Client: My target is the Calx-beta domain of mouse adhesion G-protein coupled receptor V1.

Target sequence: GAVRWHTESLFNRVPEPTENITVVQLHIVRDKGLFGDISIHLIAKPNFLLHINNQATEDEDFVLQDSVIIMKENIKETHAEVAILPDEVPELDEGLIVTIA

My starting minibinder, 86 residues long: SLEERIRKAVKFLLSQENPNKFAVIQIKGGIAVGASDEDGNGLYRIRVVVEDDDDDDEEKTAVVEVDKDVDSVDSIVDRILKRLGR

Backbone model:
């Protein structure tokens, strides 16, 4: 089946973390049938769609919990988790984009 | 500039075969630009959210529906900016 973000996960606004890690859950849906197990490959990067001069690095500003997610047969949806770290690095002022490869 | 940021995002999203594969996480105090093609027919809904500096925490949103094969980047950006009061 075809894999995409759930419509409600295409846009996410989160408060800037100050002392605690903020975890964002993004919902993934499978369209066009549920036959077989599939692997979903995720890439998280600073929001390159905007004019960002500095690039954040994973593990310093954000952590993608799993870059590969397995959807078992007959599972219609799952989720990915991104942790946004409170280390005061300014490169994430405008956010990040998580892509299904 | 705001216009340049929006133009870059629109140009990128229109070049994609499936905008539904890009999830945007906006951290408060910035701009977010995203798109969806809910019916898979090339009619994108582009959403831009900007926090208004004049009113603390007030957000302005522009949503435009575009045909990725017909509408120009310039025309789309102009429509977005007008919706944002720019």

Where does it sit on the target?

Consultant: Its first strand pairs with target strands around N12 and L96, while its first helix rests against the target loop carrying F48 and L49. These structures, and every effect on binding I describe, are computed predictions rather than laboratory measurements.

Client: Is a design with K21->F and A23->F in the binder predicted to bind more strongly?

Consultant: No, it is predicted to bind far more weakly. Binder K21 originally hydrogen-bonds through its backbone to target W5 and I100, and binder A23 nestles against target W5. With both phenylalanines, the binder has no reliable placement. Crowding at 23 is plausible, but either replacement could be responsible.

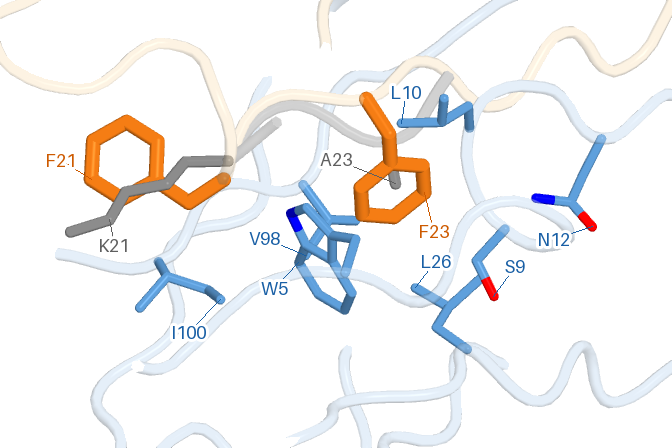
K21->F and A23->F near target W5, V98 and I100, with old side chains gray, new ones orange and target residues blue. These views use one predicted model apiece and draw its polar contacts as dashes; the discussion ignores those that don't recur across predictions.

Client: Is A35->S predicted to make the better binder?

Consultant: No, it is predicted to be worse. Binder A35, on the second strand, grazes target L10 and F11, whereas serine makes no lasting contact. The salt bridge from binder R5 to target E94 also disappears. A hydroxyl may suit this greasy neighbourhood poorly.

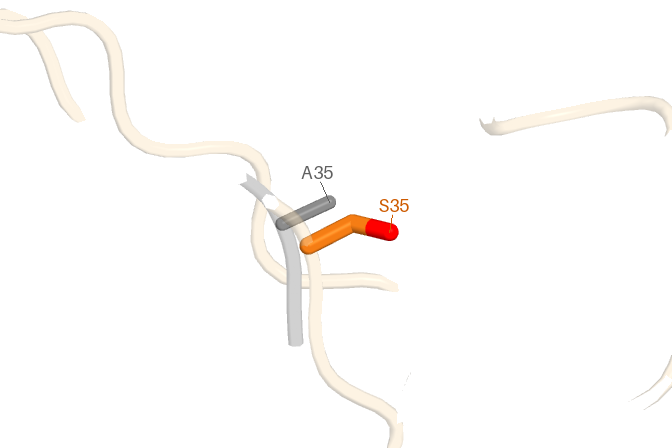
A35->S, with no target residue near enough to draw.

Client: I'm worried A23->P might wreck binding. Should I be?

Consultant: Yes, binding is predicted to worsen sharply. Binder A23 pairs its backbone with target V98, and with proline no convincing complex emerges. Proline lacks an amide hydrogen and restricts the backbone, so it probably disrupts the strand pairing.

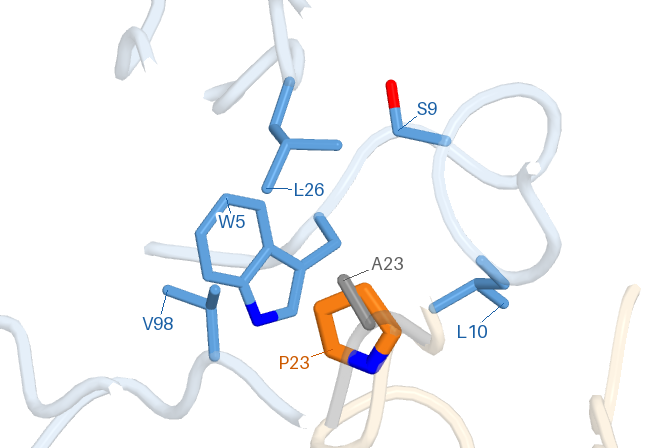
A23->P beside target W5, L26 and V98.

Client: Should R47->S strengthen binding?

Consultant: No, predicted binding is weaker. Binder R47, on the third strand, lies against target F11, and serine loses that contact. Arginine's long side chain probably covers the ring in a way serine cannot.

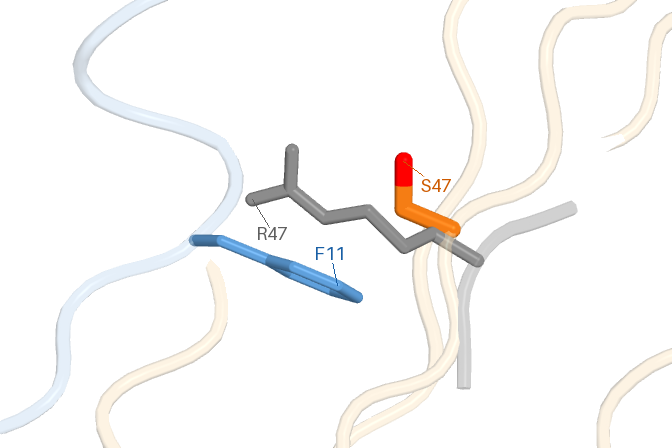
R47->S beside target F11.

Client: Are K21->N and R47->E together expected to do better?

Consultant: No, they are predicted to do worse, so the starting sequence remains the best design so far. Binder N21 keeps the backbone bonds to target W5 and I100, and binder E47 still meets target F11. The contacts don't explain the drop, though both replacements remove positive charge.

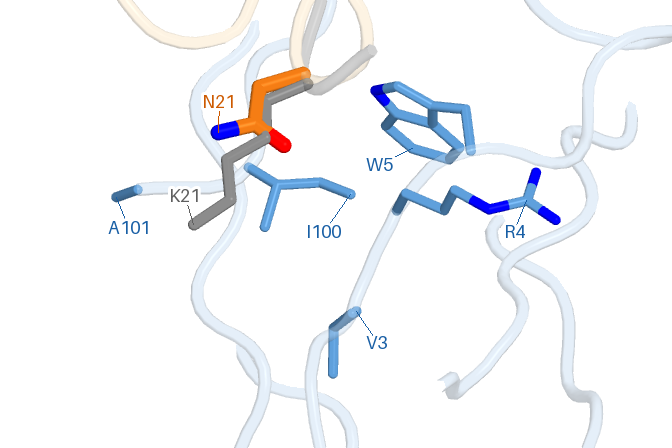
K21->N near target R4, W5 and I100.

Client: Should I worry about I31->L with V70->K?

Consultant: No, predicted binding is about the same, and neither is kept. Binder I31 rests on target L50, which leucine only brushes. Binder position 70 has no persistent target contact as valine or lysine, which may explain its tolerance.

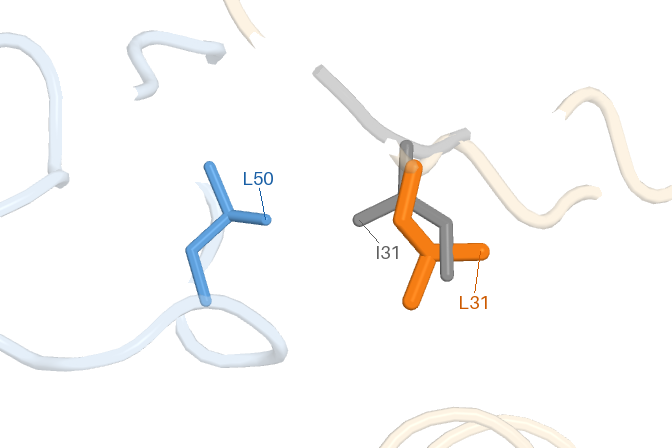
I31->L beside target L50.

Client: Is K8->R with K21->R predicted to bind more strongly?

Consultant: Yes, modelled binding is stronger, making this the best design so far. In the first helix, binder K8 only skims target F48 and L49, while R8 reaches target I52. Binder R21 retains lysine's contacts and adds a hydrogen bond to the backbone of target I100. Binder V49 also gains contact with target F11. Arginine's reach and broad hydrogen-bonding group may help, but the credit belongs to the pair.

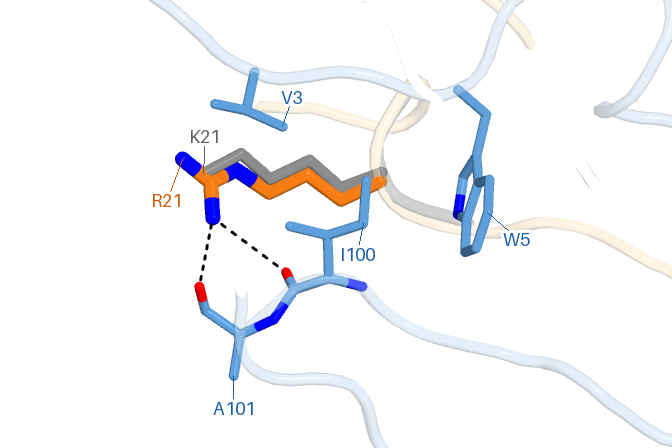
K21->R near target V3, W5 and I100.

Client: With those arginines in place, is I25->Y predicted to be better?

Consultant: No, the prediction is much worse. Binder I25 fits among target N12, V24, L26 and L96, a mostly hydrophobic pocket. The tyrosine design cannot be placed with confidence, suggesting that its large, polar-tipped ring does not fit.

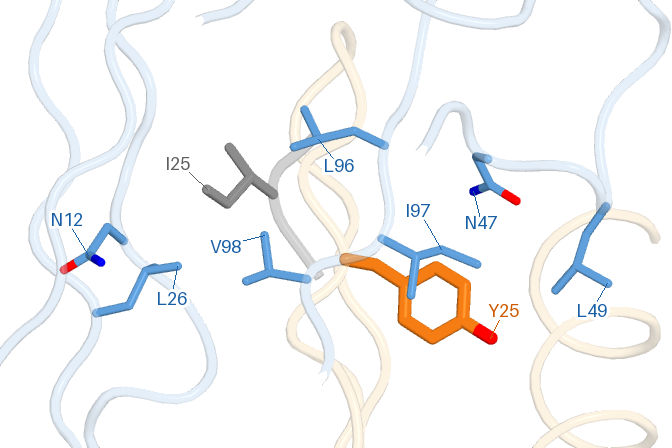
I25->Y amid target N12, L26, L96 and V98.

Client: Could R21->M damage binding?

Consultant: It is predicted to leave binding much as it is, so R21 stays. Methionine loses the side-chain hydrogen bond to target I100, but keeps the backbone bonds and adds contact with target R4. That packing may offset the loss.

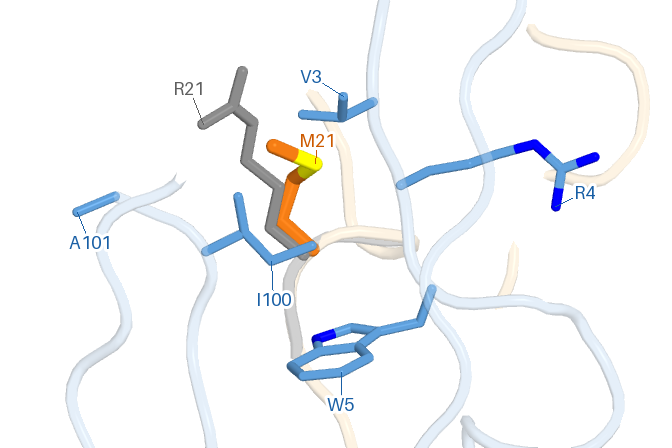
R21->M near target R4, W5 and I100.

Client: Are Q26->M and G34->N expected to tighten binding?

Consultant: Yes, predicted binding is stronger, and both join the best design so far. Binder Q26 pairs its backbone with target N12 and V14. Methionine preserves that pairing and lays its flexible, nonpolar side chain against target F11 and R13. Binder G34 scarcely reaches target F11, whereas N34 sits against target L10. Fuller coverage of this patch probably helps, though the two contributions cannot be separated.

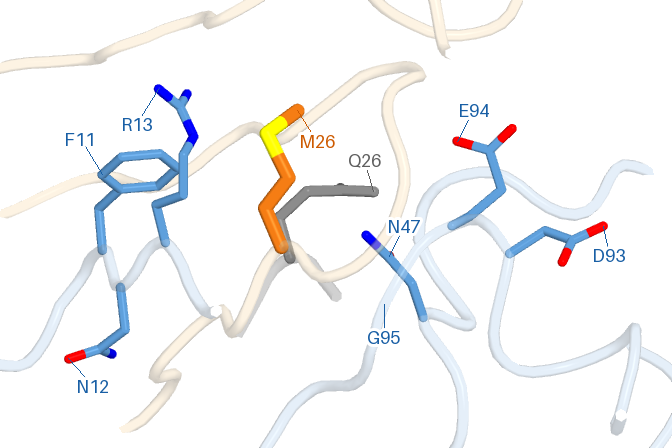
Q26->M beside target F11, N12 and R13.

Client: Does V49->A come out as the better binder?

Consultant: No, it is predicted to be worse. Both valine and alanine at this third-strand position touch target F11, so no vanished contact accounts for it. The smaller side chain may simply bury less of the ring.

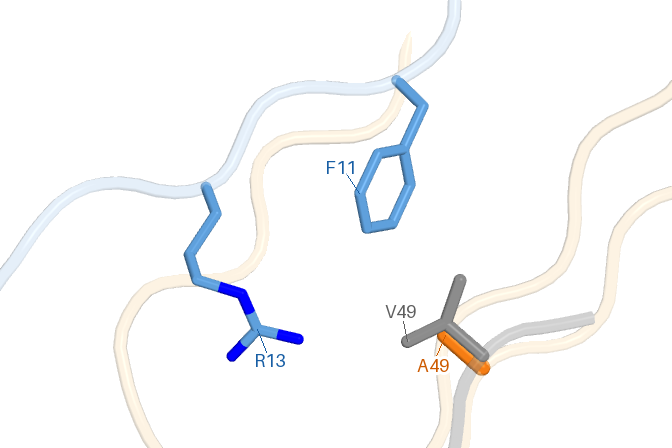
V49->A near target F11 and R13.

Client: I'm uneasy about A23->I with I25->V. Should I be?

Consultant: Yes, predicted binding falls steeply. Binder I23 keeps alanine's contact with target W5 and also presses against target L26 and V98. Binder V25 gives up target N12, V14 and V24 while gaining target L26. The whole binder shifts, and its F12 leaves target F48. Extra bulk at 23 may displace the strand, but this pair cannot establish that.

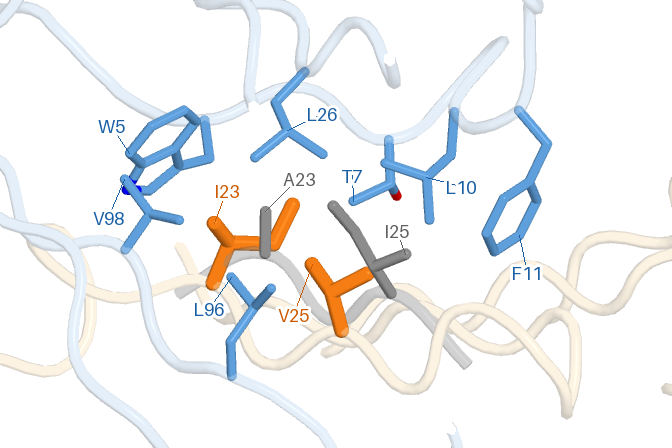
A23->I and I25->V among target W5, L26, L96 and V98.

Client: Is V24->L with I31->S predicted to bind more strongly?

Consultant: No, it is expected to bind more weakly. Binder L24 retains the backbone bonds to target L10 and N12 and adds contact with target F11. However, binder S31 loses isoleucine's close packing with target L50 and its backbone bond to target E94. The salt bridge from binder K28 to target E16 goes too. These losses may outweigh the gain.

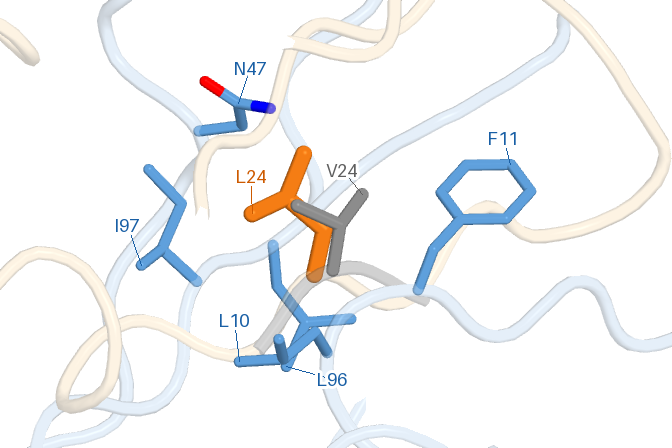
V24->L near target L10, F11 and I97.

Client: Is A9->G predicted to be the better binder?

Consultant: Yes, it is predicted to be better and becomes the best design so far. Binder A9, in the first helix, lightly touches target L49 and L50, and glycine brushes only the former. Elsewhere, binder R8 gains target F48, binder I27 pairs its backbone with target E94, and binder R21 moves its side-chain bond from target I100 to V3. Binder F12 and L13 lose target L49. The helix may settle differently, but the local contacts offer no clear explanation.

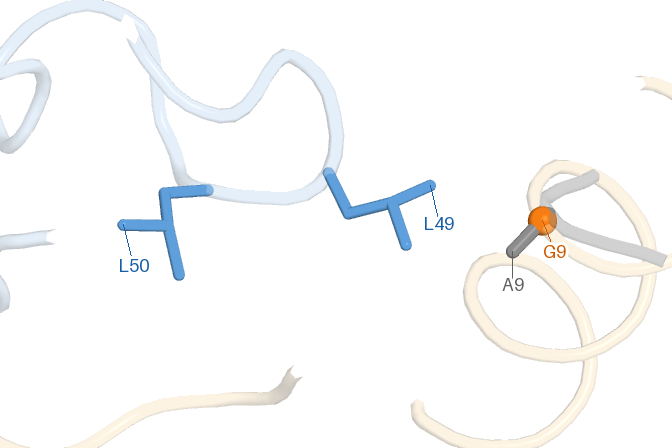
A9->G beside target L49 and L50.

Client: Is I31->E with V49->I cause for concern?

Consultant: Yes, binding is predicted to be far worse. Binder I31 now contacts target L49 and bonds through its backbone to target N47, and glutamate trades these for target L50. Binder I49 still meets target F11, as valine does. Placing a charge against leucines may be costly, though the larger residue at 49 could contribute.

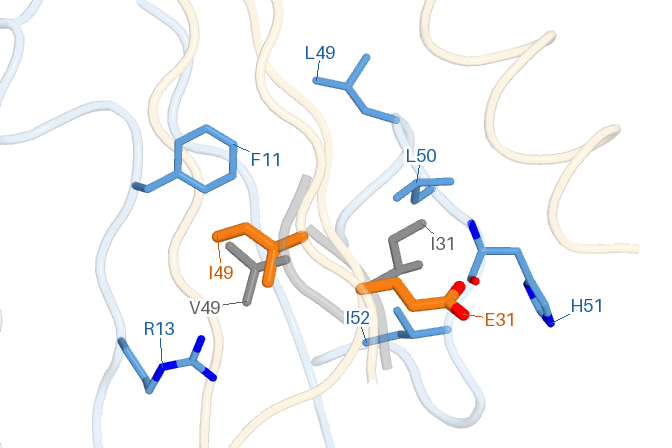
I31->E and V49->I with target F11, R13, L49 and L50.

Client: Does I25->V alone strengthen predicted binding?

Consultant: No, the prediction is comparable, so I25 stays. Valine loses target V24 but retains target N12, V14 and L96, including the backbone pairing. This points toward A23->I as the trouble in the earlier pair, although that design lacks binder G9.

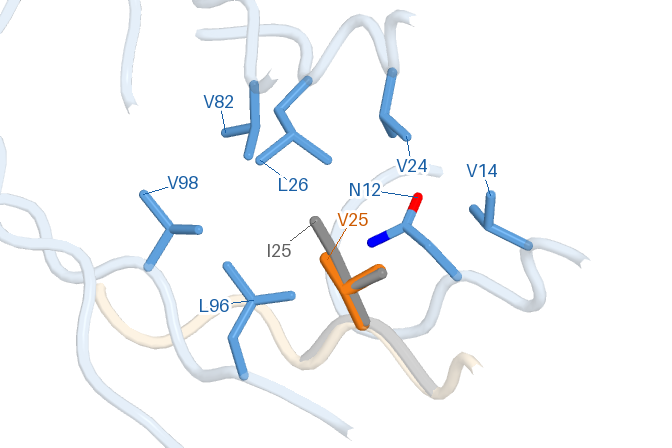
I25->V amid target N12, V14, V24 and L96.

Client: Is I27->Q with G30->K expected to be better?

Consultant: No, it is predicted to be much worse. Binder I27 lies against target E16, I84 and E94, pairing its backbone with the last. Glutamine instead touches target V14 and makes a backbone bond to target R13. In the adjoining loop, binder K30 contacts target D93, which glycine only grazes. Losing the hydrophobic anchor at 27 is a plausible cause, but it is not isolated.

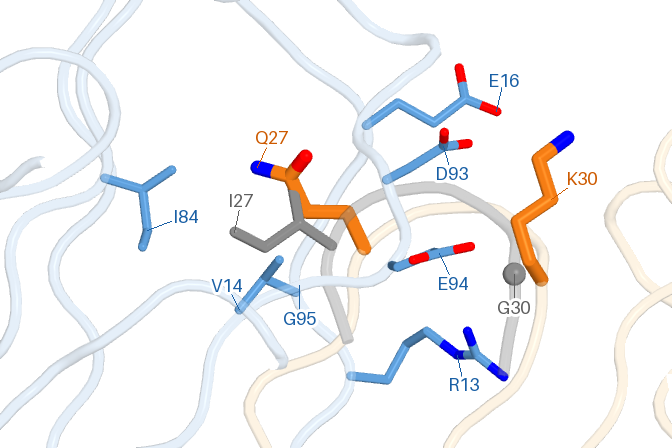
I27->Q and G30->K near target V14, E16, I84 and D93.

Client: I'm worried R21->K with I25->V might hurt binding. Should I be?

Consultant: No, predicted binding hardly changes, and neither is adopted. Binder K21 loses arginine's bond to target V3 but keeps the backbone bonds to target W5 and I100. Binder V25 again lets go of target V24. The preserved strand pairing and pocket contacts appear sufficient.

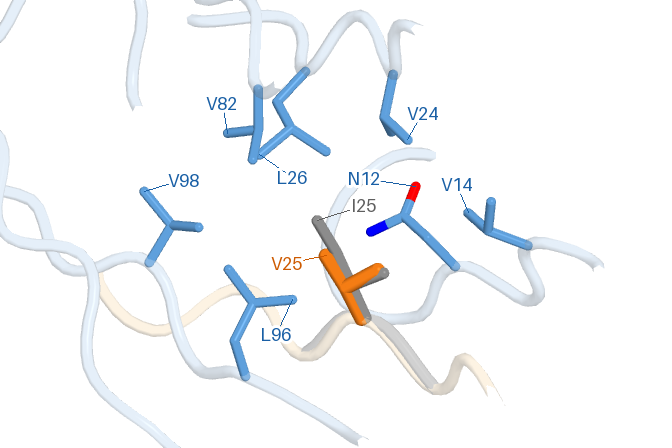
I25->V near target V14, V24, V82 and L96.

Client: Which design is best overall?

Consultant: The one carrying K8->R, A9->G, K21->R, Q26->M and G34->N. It is predicted to bind far better than the start, with a confidently modelled interface.

Its sequence: SLEERIRRGVKFLLSQENPNRFAVIMIKGGIAVNASDEDGNGLYRIRVVVEDDDDDDEEKTAVVEVDKDVDSVDSIVDRILKRLGR

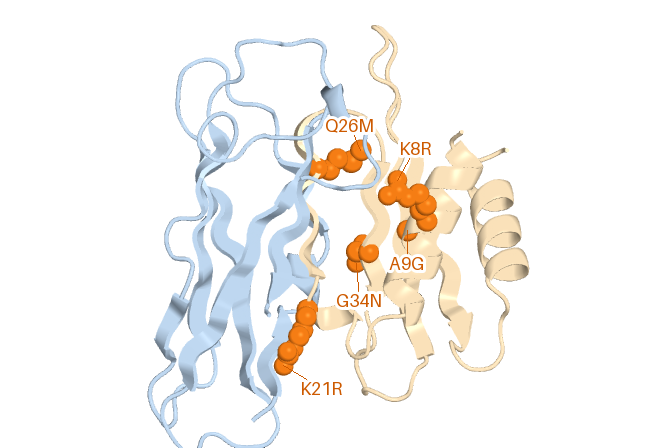
The final complex, with the target pale blue, the binder pale orange and side chains that differ from the start as orange spheres.

Client: What does this target want from a binder?

Consultant: The predictions favor a segment, binder residues 20 to 28, whose backbone pairs with the target's strands. Along it, they prefer small alanine at 23, isoleucine or valine in the pocket at 25, and probably hydrophobic isoleucine at 27. Position 21 is more forgiving, accepting arginine, methionine or lysine.

Around target L10, F11 and R13, they favor coverage by binder M26, N34, R47 and V49. Facing the target's F48 to L50 loop, they favor binder R8, G9 and isoleucine or leucine at 31. Support for binder R8, M26 and N34 comes only from paired replacements.

On the binder, the predictions argue against proline at 23, tyrosine at 25, serine at 35, and short side chains at 47 or 49. Bulk at 23 and polar residues at 27 or 31 also look unfavorable, with less certainty because each comes alongside another replacement.